Client: The site on this target, an endonuclease from Caudoviricetes, mixes oily side chains with charged and polar ones. How does a nanobody cover the first kind without burying the second unpartnered?

Consultant: That depends on both side-chain chemistry and loop shape. Every structure and binding effect here is computed, not measured.

Client: The target sequence is: MSEQALQTKIMDWLKAHGFYAVKIIACSKAGTADILACSPKGRFVAIEVKYGRNTPSELQKDFINEVERRDGLAFVTWDLQTVIFHLQGEIVPLKAEVRPTDFLL

The starting nanobody, numbered sequentially along its chain, is: QVQLVESGGGLVQAGDSLRLSCAASGRTSSLKIAAWFRQAPGKEREFVAAIHWKRGDKYYADSVRGRFTISKDNAKNTVNLRMNSLKSEDTAIYYCAANDFNFFSFGRVGPGDWYWGQGTQVTVSS

The predicted pose of the binder on its target:
Amino acid sequence: MSEQALQTKIMDWLKAHGFYAVKIIACSKAGTADILACSPKGRFVAIEVKYGRNTPSELQKDFINEVERRDGLAFVTWDLQTVIFHLQGEIVPLKAEVRPTDFLL
Amino acid sequence: QVQLVESGGGLVQAGDSLRLSCAASGRTSSLKIAAWFRQAPGKEREFVAAIHWKRGDKYYADSVRGRFTISKDNAKNTVNLRMNSLKSEDTAIYYCAANDFNFFSFGRVGPGDWYWGQGTQVTVSS
């Protein structure tokens, strides 16, 4: 399994469980996590994905710490099970869609 | 610097229960995740259970789900593993592990910054 394959597996799990997730390809801030998401409970989620013996850089650790200081959900993973460990408590039914006409005075 | 000391191992019969404890000492205020791993003779160390220190979220390997319970005691800085319905396949050295950064690997012994205990032997006779 490659890192990209693991990222896809994680993205699929997030989508299946009500998270709004985006894969980060490029960002002006060094150390930004590979996946950012909004949980069904509105929590900020940041996932750094690693493969094999790779470990997070100091910049990646700093990013994760700053998210966690603000009660966001940030972590490093080498597998899907760790994602489930950190995020299973965020799974709830989604709210109804807010339609554009709901904003008209 | 964190030290982890396991206790509660021993020899039991299949079907019995046993409770393992792990006492954490030193600079424990930064710990994020605590876990139990085990290693049977001739096998790789494998994940058993984990608990997030702050959030309390728990996760179990499939082989122990429903039989084992991980818990924490914040006042004593301990992590416990209650093992019910023990089987001969549960025979192993059980290791307490912790880290001060939110990461680990269920599929193999996690790379990087894990603190490890010395282990406690659990032997289940049939």
């Amino acid at each position: 399994m490659s890192e990209q394959a693991l990222q896809t597996k994680i993205m699929d799990w997030l989508k299946a469980h009500g998270f709004y997730a985006v894969k980060i390809i490029a960002c002006s801030k060094a150390g930004t996590a590979d996946i950012l998401a909004c949980s069904p409970k509105g929590r900020f989620v940041a996932i750094e994905v690693k493969y094999g013996r790779n470990t997070p850089s100091e910049l990646q650790k700093d990013f994760i710490n700053e998210v966690e200081r603000r009660d966001g959900l940030a972590f490093v993973t080498w597998d899907l099970q760790t994602v489930i460990f950190h995020l299973q408590g965020e799974i709830v039914p989604l709210k109804a869609e807010v339609r554009p006409t709901d904003f008209l005075l | 610097q964190v030290q982890l000391v396991e206790s509660g191992g021993g020899l039991v019969q299949a079907g019995d229960s046993l409770r393992l404890s792990c006492a954490a000492s030193g600079r424990t205020s930064s710990l994020k995740i605590a876990a139990w791993f085990r290693q049977a003779p001739g096998k790789e160390r494998e994940f058993v259970a984990a608990i997030h220190w702050k959030r309390g979220d728990k996760y179990y390997a499939d082989s122990v789900r429903g039989r084992f319970t991980i818990s924490k005691d914040n006042a004593k800085n301990t992590v416990n593993l209650r093992m019910n319905s023990l089987k001969s396949e549960d025979t192993a050295i059980y290791y307490c592990a912790a880290n001060d950064f939110n990461f680990f690997s269920f599929g193999r012994v996690g790379p990087g910054d894990w603190y490890w205990g010395q282990g406690t032997q659990v032997t289940v006779s049939s």

Consultant: In that model, the binder's Ile33, Ala50, His52, Tyr59, Phe104 and Phe106 surround the target's helical Phe85. The binder's Asn102, in CDR3, pairs backbone to backbone with Val76 on a target strand. This is our template until a better design replaces it.

Client: Is Tyr59Arg harmful or helpful to the complex?

Consultant: Harmful, by prediction. The binder's Tyr59, in CDR2, lies against the target's Gln81 and Phe85, and with arginine the model finds no reliable binding arrangement. A flexible, charged chain probably covers that surface less well than a ring.

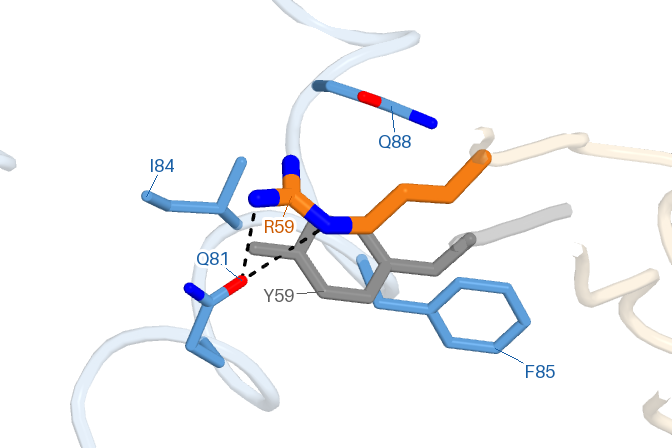
Tyr59Arg beside the target's Gln81, Ile84, Phe85 and Gln88, with the old side chain gray, the new one orange and target residues blue. Dashes in these pictures mark polar contacts in a single prediction; only those that persist from model to model count as bonds in the text.

Client: Say whether Phe106Leu raises binding.

Consultant: It doesn't; predicted binding falls. In CDR3, Phe106 rests on the target's Gln81 and Phe85, while its backbone hydrogen-bonds to Asp79. Leucine leaves the docking uncertain, so being hydrophobic is apparently not enough here.

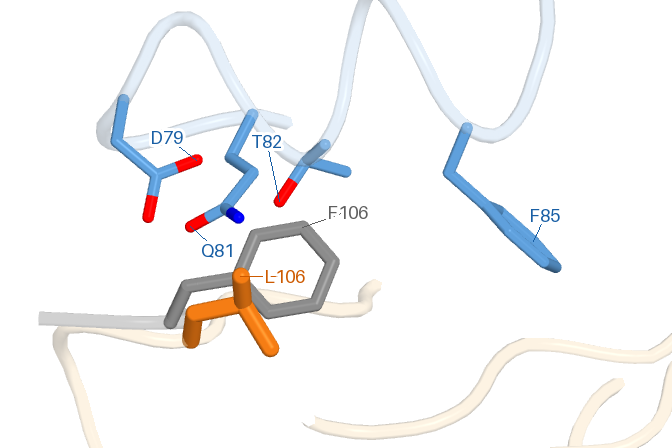
Phe106Leu near the target's Asp79, Gln81, Thr82 and Phe85.

Client: Is Phe101Ile an improvement on the template?

Consultant: No, a predicted step backward. Phe101, also in CDR3, leans on the target's Lys61. The isoleucine design has no dependable pose, so its contacts cannot explain the decline.

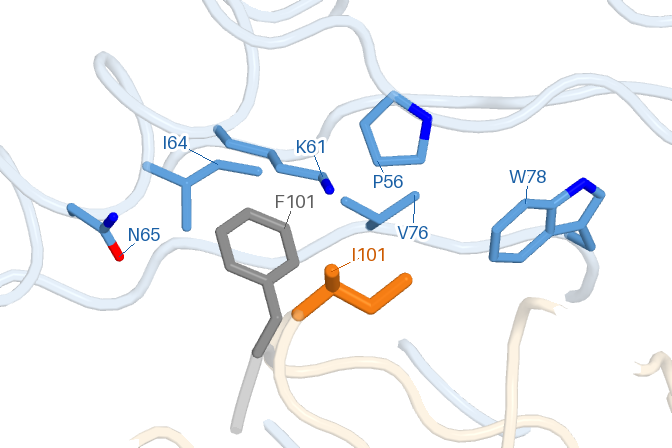
Phe101Ile near the target's Lys61, Ile64, Val76 and Trp78.

Client: Does Phe106Arg strengthen or weaken the complex?

Consultant: It is expected to weaken it. The template's contacts with the target's Asp79, Gln81 and Phe85 again give way to an unresolved arrangement. An acid is nearby, but placing a charge against Phe85 may cost more than any attraction returns.

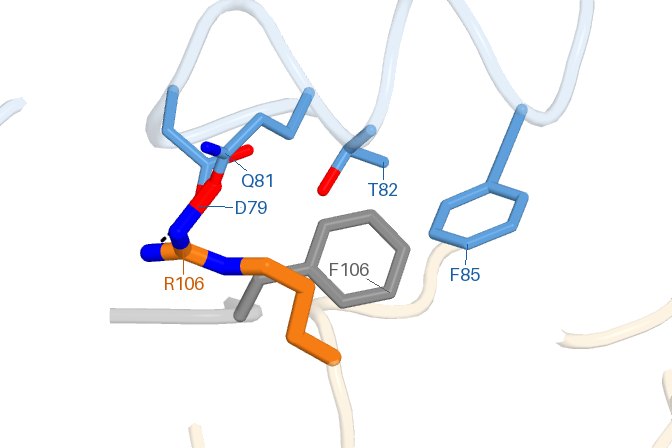
Phe106Arg with the target's Asp79, Gln81, Thr82 and Phe85.

Client: Does binding get worse or better with Phe101Asn?

Consultant: Better, the prediction says, and this becomes the template. Asparagine gives up the contact with the target's Lys61 and makes no lasting one of its own. However, the binder's Phe103 trades the target's Trp78 for Lys61 and Ile64, and the binder's Ser105 now meets Trp78. A small polar residue may let the loop settle in a way that phenylalanine and isoleucine do not.

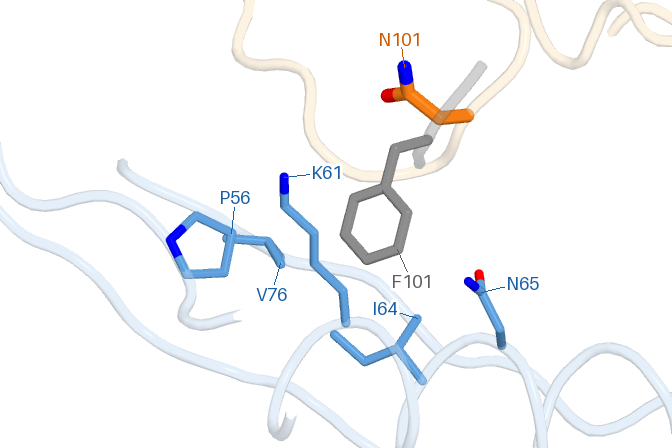
Phe101Asn near the target's Lys61, Ile64, Asn65 and Val76.

Client: Is Phe104Gly harmful or helpful?

Consultant: Helpful in the model, and it is kept. This CDR3 ring sits against the target's Thr82, Phe85 and His86, whereas glycine only grazes Val76 and Thr82. New hydrogen bonds form next door: the binder's Ser105 reaches the target's Thr82 and Trp78 backbone, and the backbone of the binder's Phe106 reaches Thr82. Less bulk or more flexibility plausibly lets the loop fit closer.

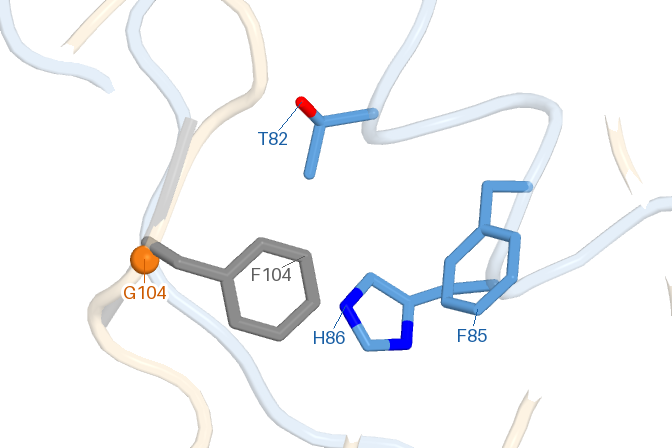
Phe104Gly beside the target's Thr82, Phe85 and His86.

Client: Say whether Lys58Ile raises binding.

Consultant: It doesn't; computed binding drops sharply. This CDR2 position keeps its backbone hydrogen bond to the target's Gln88. The losses are elsewhere: the binder's Arg55 and Arg108 release the backbones of the target's His86 and Gly52, respectively. A branched, oily residue may shift the binder's seating, though the local contact doesn't show how.

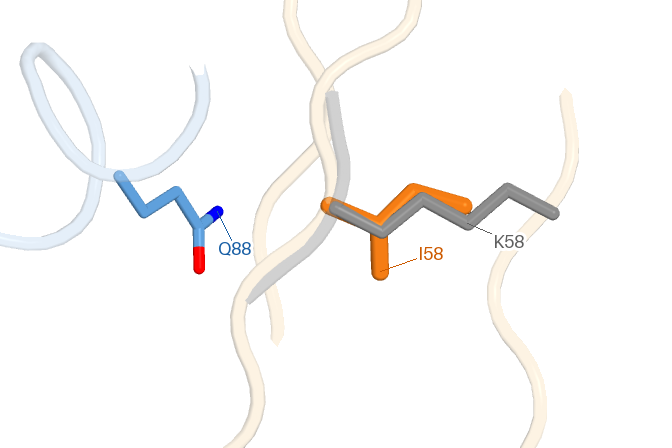
Lys58Ile next to the target's Gln88.

Client: Is Asp57Pro an improvement on the template?

Consultant: No, a large step backward by prediction. Both residues only brush the target's Phe85 and Gln88. But the binder's Arg55 loses its bond to the target's His86 backbone, gaining a salt bridge to Glu68 and a bond to the Gly72 backbone while approaching the like-charged Arg43. Proline's restricted backbone may reshape CDR2, and the new partners apparently don't compensate.

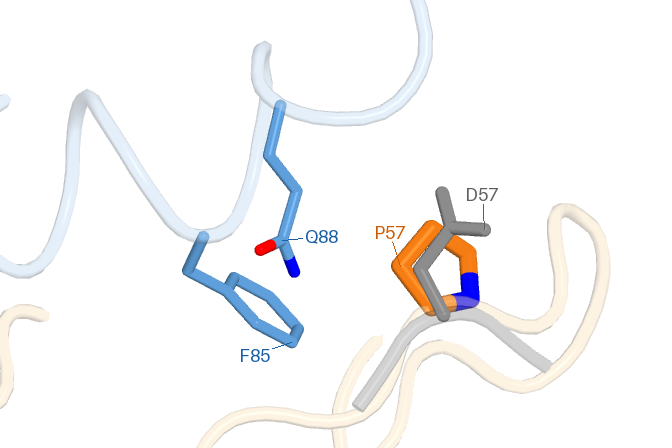
Asp57Pro near the target's Phe85 and Gln88.

Client: Does Phe106Ile/Gly107Ile strengthen or weaken the complex?

Consultant: It strengthens the modelled complex, and both substitutions join the template. Ile106 preserves the ring's packing on the target's Gln81, Thr82 and Phe85, and the backbone bond to Thr82. Ile107 replaces glycine's backbone bond to the target's Asp79 with packing on Asp79 and Gln81. The binder's Phe103 also reaches the target's Asn65, while its Ser105 leaves Trp78. Broader coverage may be the benefit, but neither substitution can be credited alone. Leucine's earlier result at 106 came in a different loop, so it is no direct comparison.

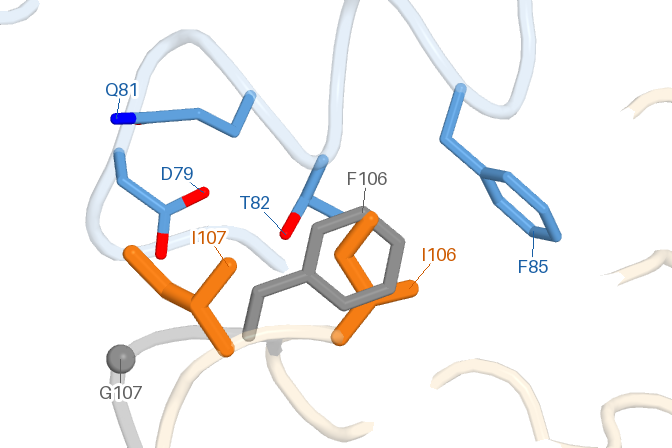
Phe106Ile/Gly107Ile against the target's Asp79, Gln81, Thr82 and Phe85.

Client: Does binding get worse or better with His52Asn/Asp57Pro?

Consultant: Much worse, most likely, going by the prediction. The binder's His52 stacks against or otherwise covers part of the target's Phe85, which asparagine hardly reaches, and position 57 remains peripheral. The binder's Arg55 again leaves the target's His86 and nears Arg43, this time engaging Asp71 and Leu73, and its Phe103 loses Asn65. Proline was already damaging alone in an earlier template, so asparagine's share is unclear.

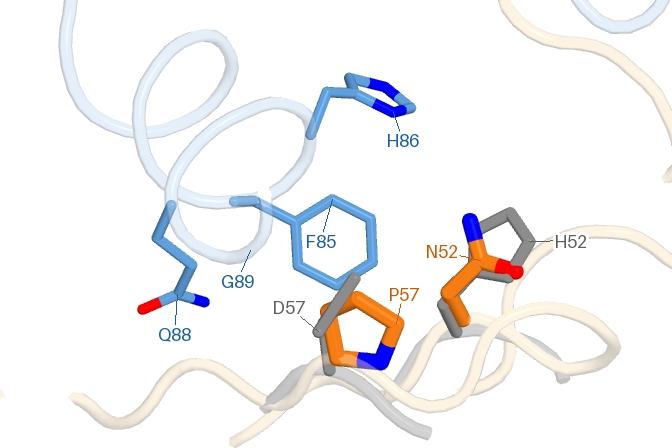
His52Asn/Asp57Pro near the target's Phe85, His86, Gln88 and Gly89.

Client: Is Tyr59Arg harmful or helpful in the present template?

Consultant: Harmful again, as computed. Tyrosine now covers the target's Gln81, Ile84 and Phe85. Arginine retains contact with Ile84 and Phe85 and hydrogen-bonds to Gln81. Both attempts suggest that the broad ring suits this helix face better, even when arginine finds a polar partner.

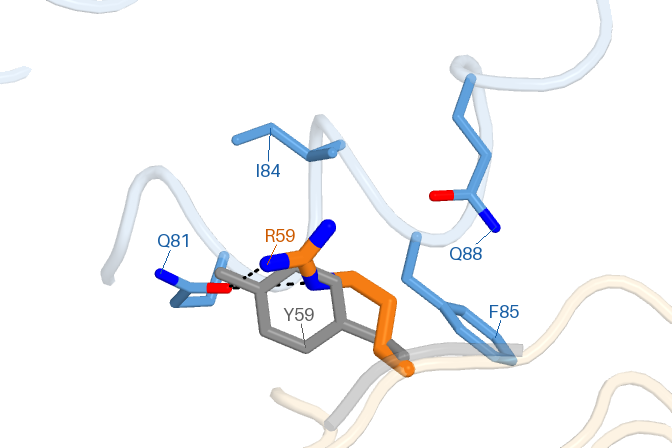
Tyr59Arg against the target's Gln81, Ile84, Phe85 and Gln88.

Client: Say whether Asp100Thr raises binding.

Consultant: It doesn't; predicted binding is about flat, and the template stays. Neither residue at this CDR3 position holds a contact with the target, which fits the small consequence of removing the charge.

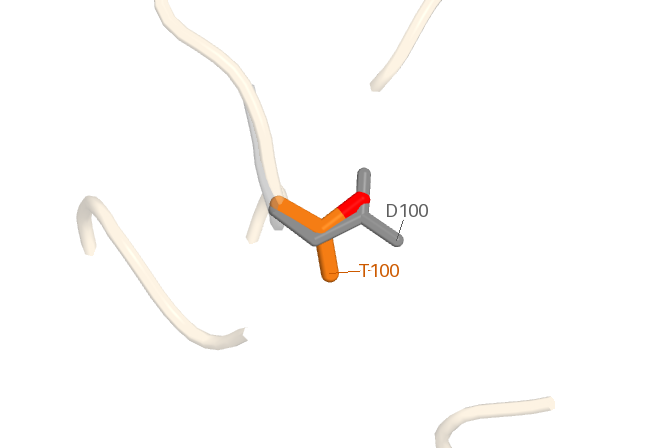
Asp100Thr, with no target residue close enough to draw.

Client: Is Asn99Met an improvement on the template?

Consultant: Yes, a predicted improvement, and it is carried forward. Neither asparagine nor methionine has a stable target contact, so the interface doesn't explain the gain. Methionine might support the base of CDR3 from within the binder, but that is conjecture.

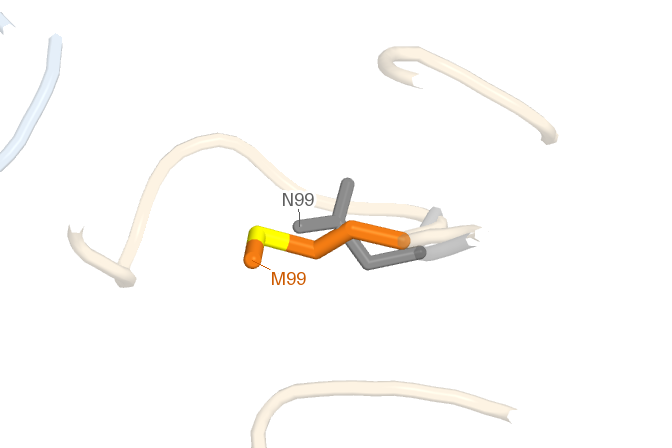
Asn99Met, with no target residue near enough to show.

Client: Does Phe103Pro strengthen or weaken the complex?

Consultant: It weakens it greatly in the prediction. Phe103 spans the target's Lys61, Ile64, Asn65 and Val76, linking helix and strand. With proline, no convincing pose emerges. It removes the large ring and constrains the backbone beside the binder's Asn102, and either change could be responsible.

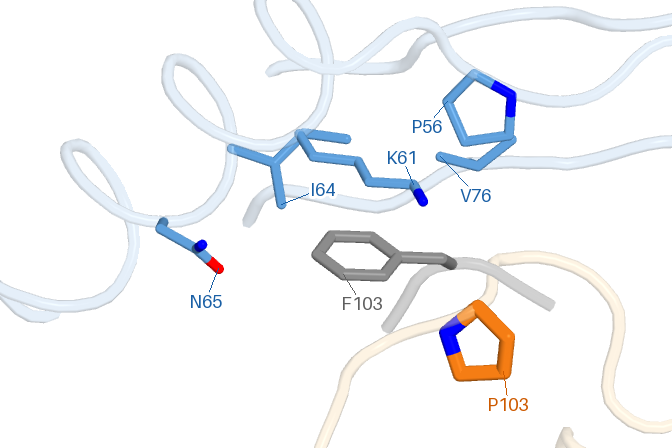
Phe103Pro near the target's Lys61, Ile64, Asn65 and Val76.

Client: Does binding get worse or better with Ser105Val/Ile107Val?

Consultant: It is expected to get far worse. Ser105 hydrogen-bonds to the target's Asp79 and Thr82; valine cannot, and touches Trp78 instead. Val107 keeps the target's Gln81 but loses Asp79. Elsewhere, the binder's His52 comes off the target's Phe85, Phe103 comes off Asn65, and Arg108 exchanges the Gly52 backbone for a salt bridge with Asp79. Some new packing on the target's Leu73 and Trp78 doesn't rescue it. The missing hydroxyl is a plausible cause, but the two substitutions aren't separated.

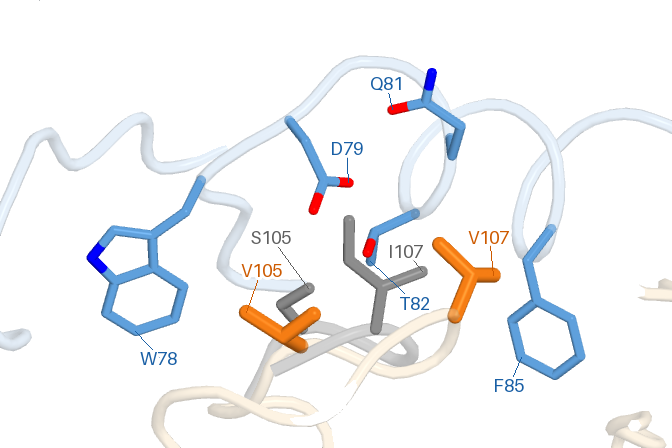
Ser105Val/Ile107Val beside the target's Trp78, Asp79, Gln81, Thr82 and Phe85.

Client: Is Ile51Pro harmful or helpful?

Consultant: Very harmful, according to the model. Either residue makes only glancing contact with the target's Phe85. The binder's His52 gains the target's His86 and its Lys54 pairs with Asp71, but its Arg55 approaches Arg43 and its Phe103 loses Asn65. Proline lacks a backbone hydrogen-bond donor and may distort the strand leading into CDR2.

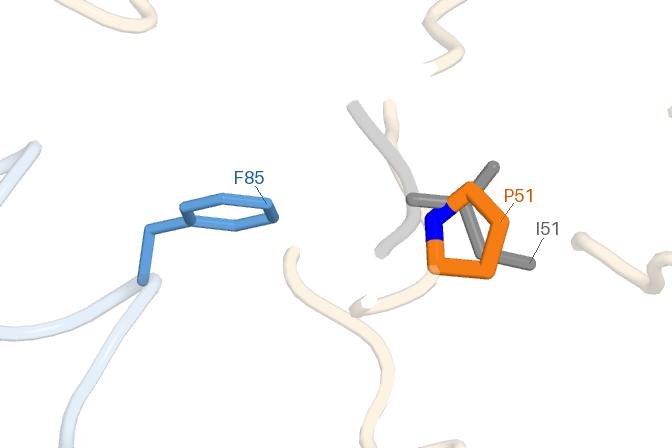
Ile51Pro near the target's Phe85.

Client: Say whether Ala50Asp raises binding.

Consultant: It doesn't; it lowers predicted binding substantially. Both residues lie against the target's Phe85, so the contact survives while its chemistry changes. Pressing a carboxylate against an oily ring probably strips away its water without supplying a partner.

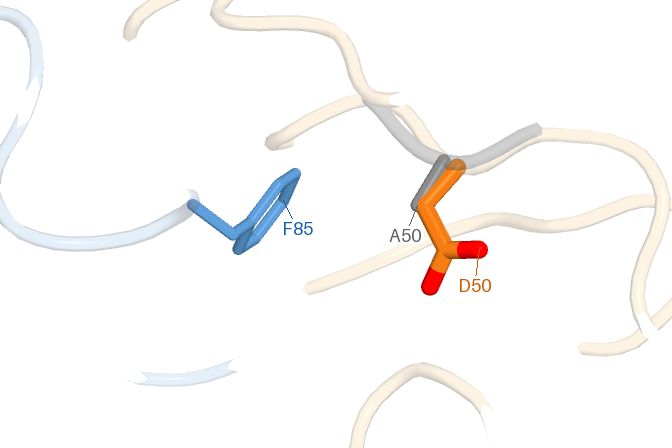
Ala50Asp against the target's Phe85.

Client: Which design comes out best overall?

Consultant: The one carrying Asn99Met/Phe101Asn/Phe104Gly/Phe106Ile/Gly107Ile, all in CDR3. It is predicted to bind far better than the start, with a confidently modelled interface.

Its sequence is: QVQLVESGGGLVQAGDSLRLSCAASGRTSSLKIAAWFRQAPGKEREFVAAIHWKRGDKYYADSVRGRFTISKDNAKNTVNLRMNSLKSEDTAIYYCAAMDNNFGSIIRVGPGDWYWGQGTQVTVSS

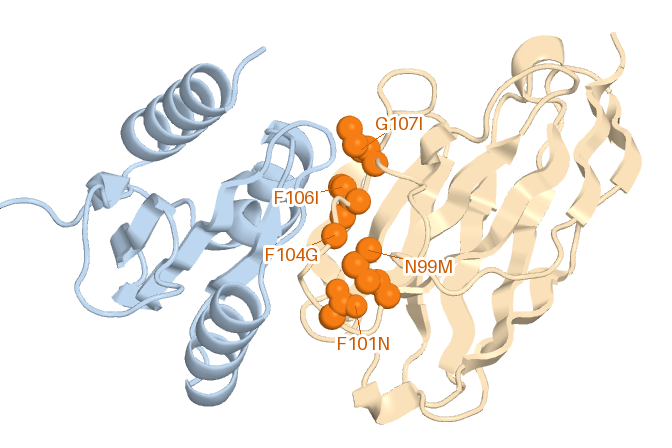
The whole final complex, with the target pale blue, the binder pale orange and side chains that differ from the start as orange spheres.

Client: So what does this target want from a binder?

Consultant: The predictions favor an uncharged enclosure around the target's Phe85, built from the binder's Ile33, small Ala50, His52, aromatic Tyr59 and Ile106. Isoleucines at 106 and 107 work as a pair along the target's Asp79 to Phe85 stretch. The binder's Phe103 supplies a large ring over the target's Lys61, Ile64, Asn65 and Val76.

Polar groups do best with specific partners. The binder's Ser105 offers a hydroxyl to the target's Asp79 and Thr82. Its Asn102, never varied here, bonds to the target's Glu68 and the Ala74 and Val76 backbones, and its Lys32, also unvaried, pairs with Glu68. The binder's Arg55 and Arg108 hold the backbones of the target's His86 and Gly52. Within CDR3, the models prefer asparagine at 101 and glycine at 104 to phenylalanines, and methionine at 99 for reasons the contacts don't reveal.

They disfavor charge against the target's Phe85 from binder positions 50, 59 or 106, proline at 51, 57 or 103, isoleucine at 58 or 101, and paired valines at 105 and 107. Leucine at 106 also fares poorly in the starting loop. A new salt bridge or hydrogen bond is no assurance of better predicted binding, particularly when established contacts are lost to make it.